# Editing a minibinder for a 2'-5' RNA ligase superfamily protein

Our target is a 2'-5' RNA ligase superfamily protein from Comamonadaceae.

Target sequence: MQPHAPHPTDFLLLQIDWPEGGPPNATLAEQATGAVQAALAHSPVGLRVQRIAWSPTLRSAYLYCALAQRTMLAAADLAPLQAPLASALPGARQLLLSRLELVFERPGHSSGVAPAAHYVVEMDPEDGWMPEIARWYDGEHMPGLAAVPGCIHARRLLNHDHGPLSLACYDLITEEALGSPAWLAVRATAWSDIARPHFTNTKRTMFRVLATP

Starting binder: MDITFEEAKKLLKRAFNPNISVEEREKLLKIVLKFLEEDGPEYGVSESEVEEYKLIFKNILKISRRAEAQ

This is the structural model for those sequences.
């Protein structure tokens, strides 16, 4: 679909990375947390930073900016935010702003606990495979991972702009949820062996969760 | 090519035995990870999937080391 087409949008994703050799990671995390919320006030739609995901190793942040309600947004609707966000983050090497559509979510075993980690698997499906991958994600895999002790919430989002297309997101008490034998068991099913080989452009990132303003 | 796919699966299962030492668990997980890195593509395990195994194994060992120290 052409980028100008409207899409159901539940979040804007702001992806920020910074050059090596620049300010300390603590300064970058503070910049991203503080300045972006003020820049979002320029939006004609109500936006609030819901989740700040920080990778000190990658010097990168994903900020999930929730819309007050699902809205059909075209790419042009993001234009008023471009200059304010760039001004808010002048040291960033790259700023990407994308429309995200929420397509699945499941409260986890540890629902109600504040997360310290946010694990994301991003991928593009091999041509023709997204319906089967989605069936597997929504019917077996993400419910199974949500049930692992330490998983607070699982959600799957579609990125309508910069890709990859699919984000499978897990809010975790800590990254140690991945060290549970249950995590490996969910991955070891026959259906997982059918679905996962059809991921392309795959990126897996363990983020720290930072406090929101 | 030091081990087969079936041997790697057996080693991984053994690494979850709660009665082995942290040192033995780490040894087993290193062998499995080496297999995944070198031979995994022949069995449909992508480089990105190997990254998830690295995260999982790191956290298994972290939990194991903490439990032994107590």
């Amino acid at each position: 679909m052409q980028p100008h087409a409207p899409h159901p949008t539940d979040f804007l994703l702001l992806q920020i990375d910074w050059p090596e050799g620049g300010p300390p990671n603590a300064t970058l995390a503070e910049q991203a947390t503080g300045a972006v919320q003020a820049a979002l006030a320029h939006s004609p739609v109500g936006l609030r930073v819901q989740r700040i995901a920080w990778s000190p190793t990658l010097r990168s942040a994903y900020l999930y900016c929730a819309l007050a309600q699902r809205t059909m947004l075209a790419a042009a609707d993001l234009a008023p935010l471009q200059a304010p966000l760039a001004s808010a983050l002048p040291g960033a090497r790259q700023l990407l702003l994308s429309r995200l559509e929420l397509v699945f979510e499941r409260p986890g075993h540890s629902s109600g606990v504040a997360p310290a980690a946010h694990y994301v698997v991003e991928m593009d499906p091999e041509d023709g495979w997204m319906p089967e991958i989605a069936r597997w994600y929504d019917g077996e895999h993400m419910p199974g991972l949500a049930a692992v002790p330490g998983c607070i919430h699982a959600r799957r989002l579609l990125n309508h702009d910069h890709g990859p297309l699919s984000l499978a997101c897990y809010d975790l008490i800590t990254e140690e949820a991945l060290g549970s034998p249950a995590w490996l068991a969910v991955r070891a099913t026959a259906w997982s062996d059918i679905a996962r080989p059809h991921f392309t452009n795959t990126k897996r990132t363990m983020f720290r969760v930072l406090a929101t303003p | 090519m030091d081990i087969t796919f079936e041997e790697a699966k057996k080693l991984l299962k053994r690494a979850f035995n709660p009665n082995i030492s942290v040192e033995e668990r780490e040894k087993l997980l290193k062998i499995v990870l080496k297999f995944l890195e070198e031979d995994g593509p022949e069995y449909g395990v992508s480089e990105s999937e190997v990254e998830e195994y690295k995260l999982i194994f790191k956290n298994i060992l972290k939990i194991s080391r903490r439990a032994e120290a107590q």

Every structure and binding effect here is a computational prediction, with no experimental measurement behind it.

## 1. E52D and I60L

We begin with E52D and I60L, a pair predicted to be very harmful. In the parent, our best design so far, both sit on the binder's third helix. E52 forms salt bridges with the target's R187 and R204 and hydrogen-bonds to its Y119, while I60 rests against target G179. Aspartate keeps the charge but may lack the reach, though the variant cannot be placed reliably enough to tell.

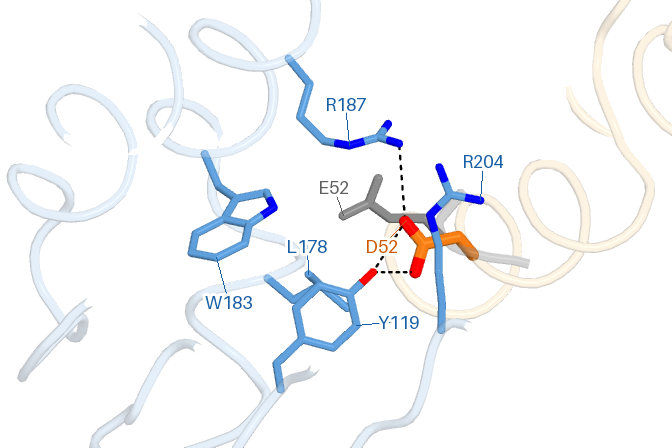
E52D near target Y119, W183, R187 and R204, with the old side chain gray, the new one orange and target residues blue. Dashes in these pictures mark polar contacts in a single prediction; a bond that most other predictions lack is treated as absent in the text.

## 2. S48L and E52D

Combining S48L with E52D is also predicted to do great harm. The binder's S48 hydrogen-bonds to target R204 and the backbone of T202, and leucine has no hydroxyl to offer. With no dependable model of the complex, we cannot separate that loss from the shortening at 52.

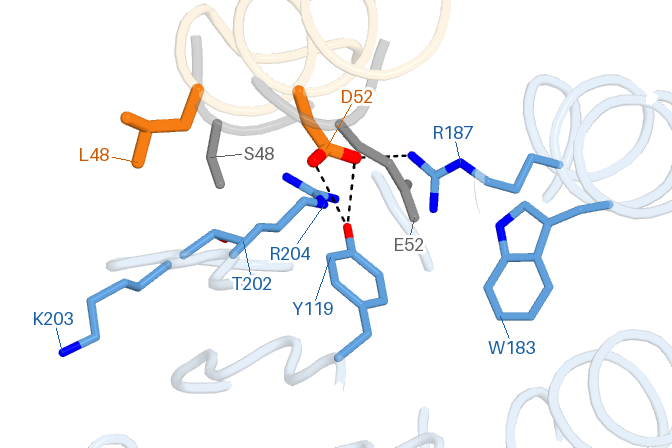
S48L and E52D near target Y119, R187, T202 and R204.

## 3. S46D and K58F

Next come S46D and K58F, predicted to be helpful together. Binder position 46, in a loop, goes from no stable contact to a salt bridge with target R204. F58 only grazes target E175, giving up the lysine's salt bridge. The new charge pair may outweigh the lost one, but neither edit is tested alone. Both join the parent.

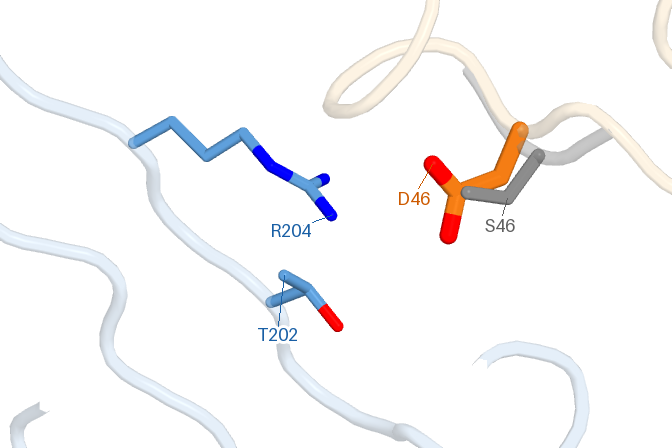
S46D beside target T202 and R204.

## 4. I60T and I63S

With I60T and I63S, the prediction is severe harm. The binder's T60 gains a hydrogen bond to the backbone of target G179, but S63 loses the isoleucine's contact with G179 and hardly reaches E176. Binder E52 and I56 also lose interactions with target W183. The added hydrogen bond apparently cannot repay these losses.

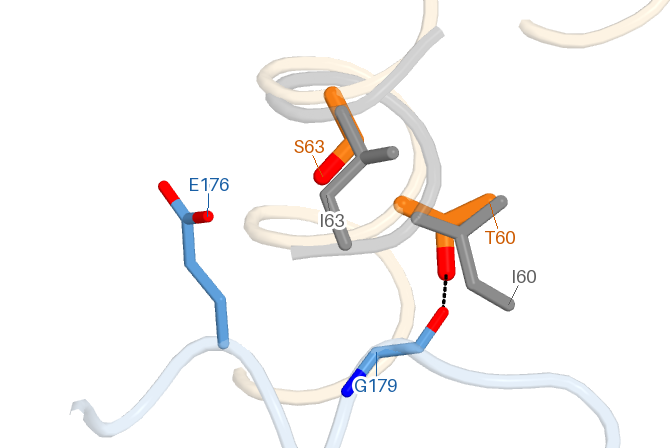
I60T and I63S beside target E176 and G179.

## 5. E52K and F58I

E52K with F58I is predicted to be highly harmful, and yields no trustworthy binding arrangement. Binder F58 has little contact to lose. A lysine at 52, however, would put positive charge beside target R187 and R204, so repulsion is a likely explanation.

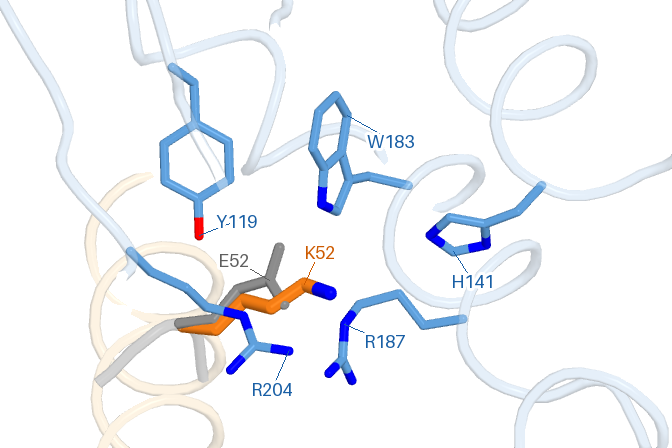
E52K laid onto the parent's pose, near target Y119, W183, R187 and R204.

## 6. L55Y and N59D

Now take L55Y and N59D, predicted to be strongly harmful. In the parent, L55 lies against target L178, and N59 hydrogen-bonds to the backbone of target E175. Tyrosine may be too bulky, and aspartate would trade a hydrogen-bond donor for negative charge beside E175 and E176. The variant's placement is too uncertain to confirm either idea.

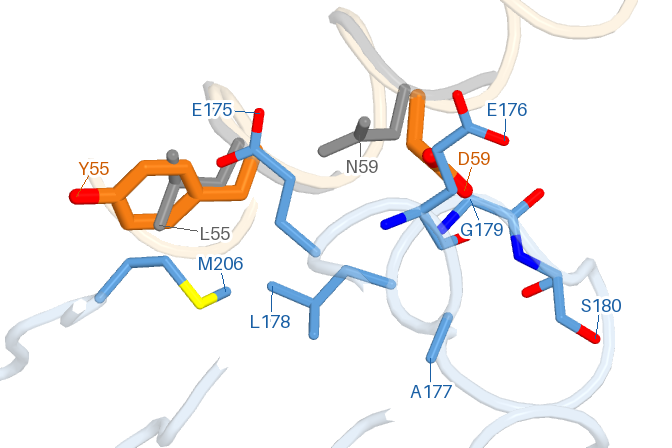
L55Y and N59D laid onto the parent's pose, near target E175, E176 and L178.

## 7. L12F and I56R

For L12F and I56R, we again see a very harmful predicted effect. L12, on the binder's first helix, touches target L184, while I56 nestles against target L178 and W183. No credible complex emerges. Arginine probably suits this hydrophobic patch poorly, although the larger ring at 12 could also interfere.

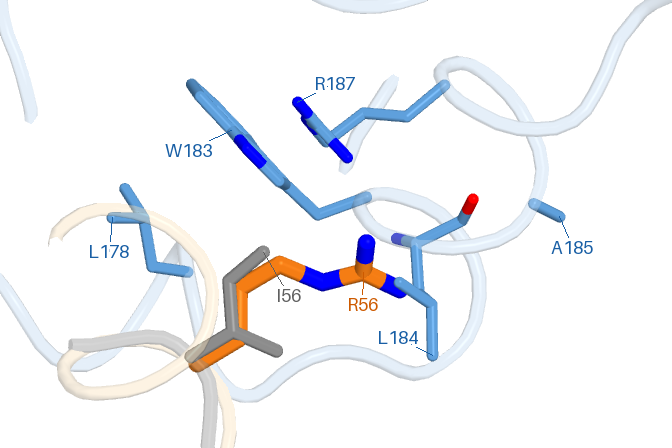
I56R laid onto the parent's pose, near target L178, W183, L184 and R187.

## 8. E49L and E52D

Pairing E49L with E52D is predicted to be deeply harmful. Leucine cannot make binder E49's salt bridges to target R187 and R196. Like the earlier variants carrying E52D, this one has no reliable placement, which casts suspicion on the shorter acid without isolating it.

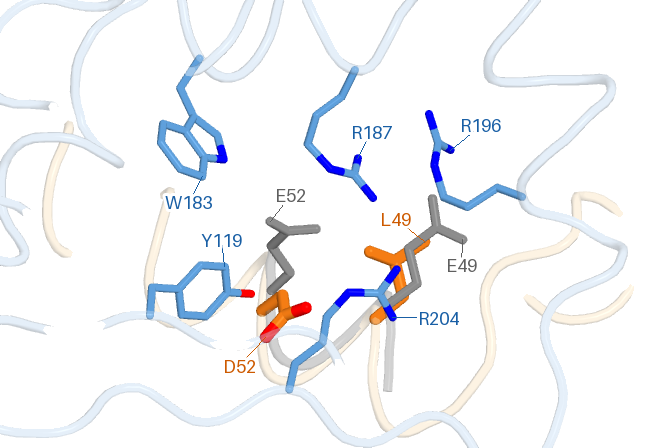
E49L and E52D laid onto the parent's pose, near target R187, R196 and R204.

## 9. L12M and D46S

L12M and D46S together are predicted to be harmful, though less drastically. Binder M12 does not hold the leucine's contact with target L184, and restoring serine at 46 reduces the salt bridge with target R204 to a glancing touch. Either loss could matter.

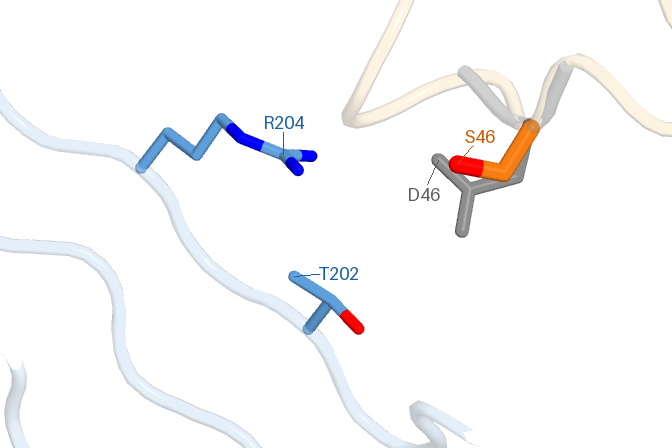
D46S beside target T202 and R204.

## 10. Y53N and I60V

Y53N and I60V come out as very harmful in the prediction. Binder Y53 lies against target L184 and R187 and hydrogen-bonds to the latter, whereas asparagine makes no lasting contact. V60 still meets target G179, so losing the aromatic ring seems the likelier cause.

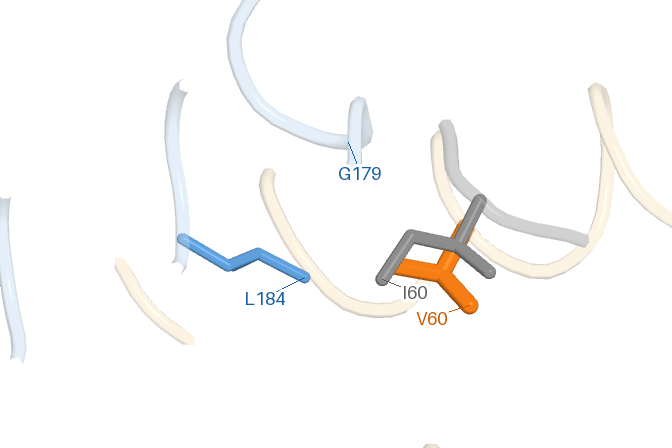
I60V beside target G179 and L184.

## 11. E49W and E52F

What about E49W and E52F? They are predicted to be extremely harmful, leaving no convincing bound model. Aromatic rings can stack against arginine, but they cannot replace the binder's salt bridges to target R187, R196 and R204, and their bulk may crowd the site.

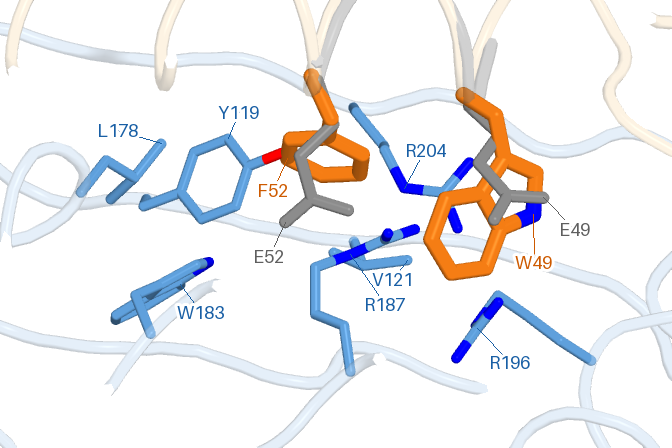
E49W and E52F laid onto the parent's pose, near target Y119, R187, R196 and R204.

## 12. E49D and I60S

We turn to E49D and I60S, which are predicted to be helpful. The shorter acid keeps its salt bridge to target R187 and switches from R196 to R204, while S60 still touches target G179. Binder S48 regains a backbone hydrogen bond to R204, and L55 regains contact with target Y119, although D46 loses its salt bridge. The helix may sit more snugly, but the credit belongs to the pair. Both edits carry forward.

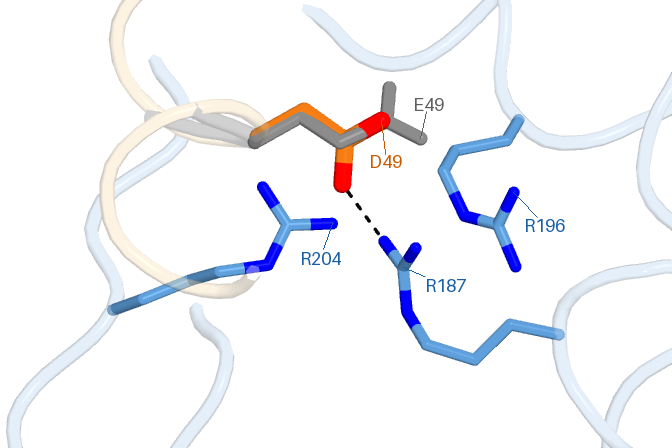
E49D among target R187, R196 and R204.

## 13. S48D

On its own, S48D is predicted to be very harmful. An acid near target R204 sounds attractive, yet it forms no salt bridge. The binder keeps its backbone hydrogen bond to R204 and its contact with target T202, but loses the serine's side-chain hydrogen bond. This position seems to need the small hydroxyl.

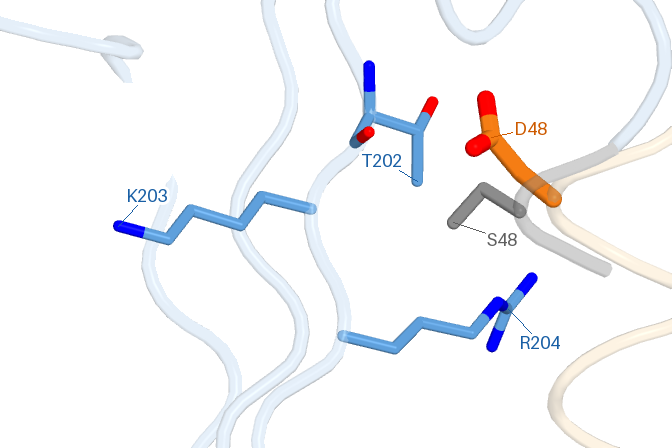
S48D beside target T202, K203 and R204.

## 14. D49W and S60R

Major harm is predicted for D49W with S60R. Tryptophan removes the binder acid that bridges target R187 and R204, and arginine may be too large for the spot against target G179. Without a dependable structure, both explanations remain tentative.

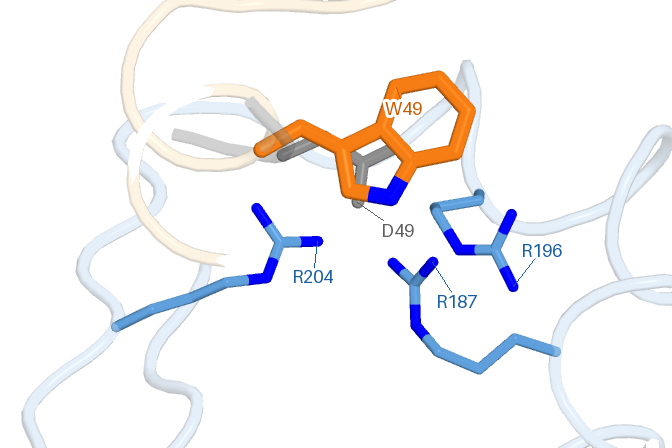
D49W near target R187, R196 and R204.

## 15. I56M

The single edit I56M is predicted to be helpful. Methionine keeps the isoleucine's contacts with target L178 and W183 and extends to L184 and R187. Nearby, binder F16 picks up target S180, while Y53 lets go of L184. A longer, flexible, uncharged side chain appears to fill this patch better. M56 enters the parent.

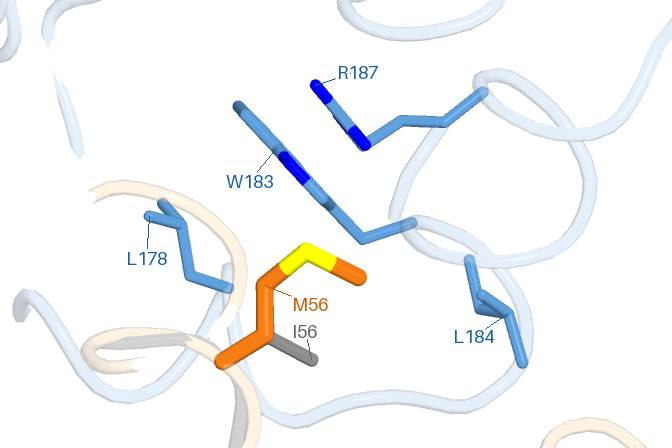
I56M among target L178, W183, L184 and R187.

## 16. D49E and L61I

D49E and L61I are predicted to be sharply harmful. Glutamate swings a salt bridge from target R204 back to R196. Binder D46 recovers its bridge to R204, but S48 loses its backbone hydrogen bond there, and L12 and F16 lose contacts with target L184 and S180. This suggests aspartate fits better at 49. Position 61 makes no consistent target contact with either side chain, though an effect within the binder remains possible.

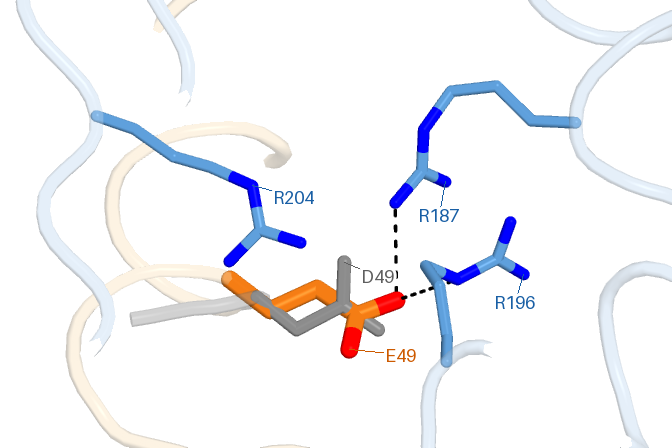
D49E among target R187, R196 and R204.

## What this target wants

The best design comes from trial 15 and carries S46D, E49D, I56M, K58F and I60S. It is predicted to be far better than the start, with a confidently modelled interface.

Final binder: MDITFEEAKKLLKRAFNPNISVEEREKLLKIVLKFLEEDGPEYGVDESDVEEYKLMFFNSLKISRRAEAQ

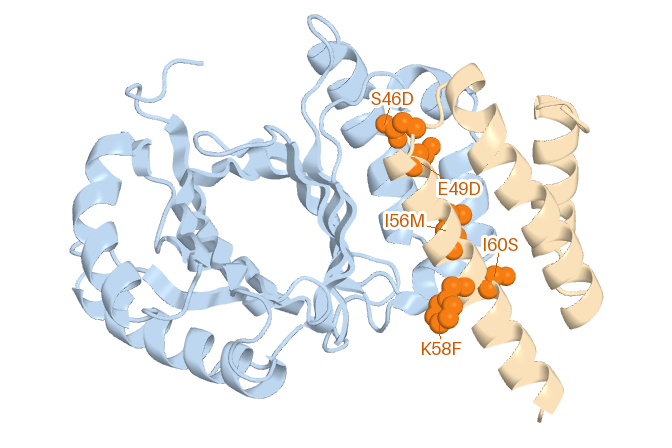
The whole final complex, with the target pale blue, the binder pale orange and side chains that differ from the start as orange spheres.

The predictions favor a binder whose third helix carries most of the interface. Facing target R187 and R204, they favor acids of particular lengths, aspartate at 49 and glutamate at 52, with serine's hydroxyl at 48.

The target's hydrophobic patch around L178, W183 and L184 suits methionine at 56, flanked by binder Y53 and L55, with L12 and F16 contributing from the first helix. Against target G179, the favored design has a small serine at 60 and isoleucine at 63. At the acidic E175 and E176, binder N59 supplies a hydrogen bond, and K62 and R66 supply positive charge.

The predictions argue against an acid at 48 and, less certainly because those edits come in pairs, against replacing E52, putting hydrophobic side chains at 49, shrinking 53 or 63, placing an acid at 59, or introducing arginine at 56 or 60.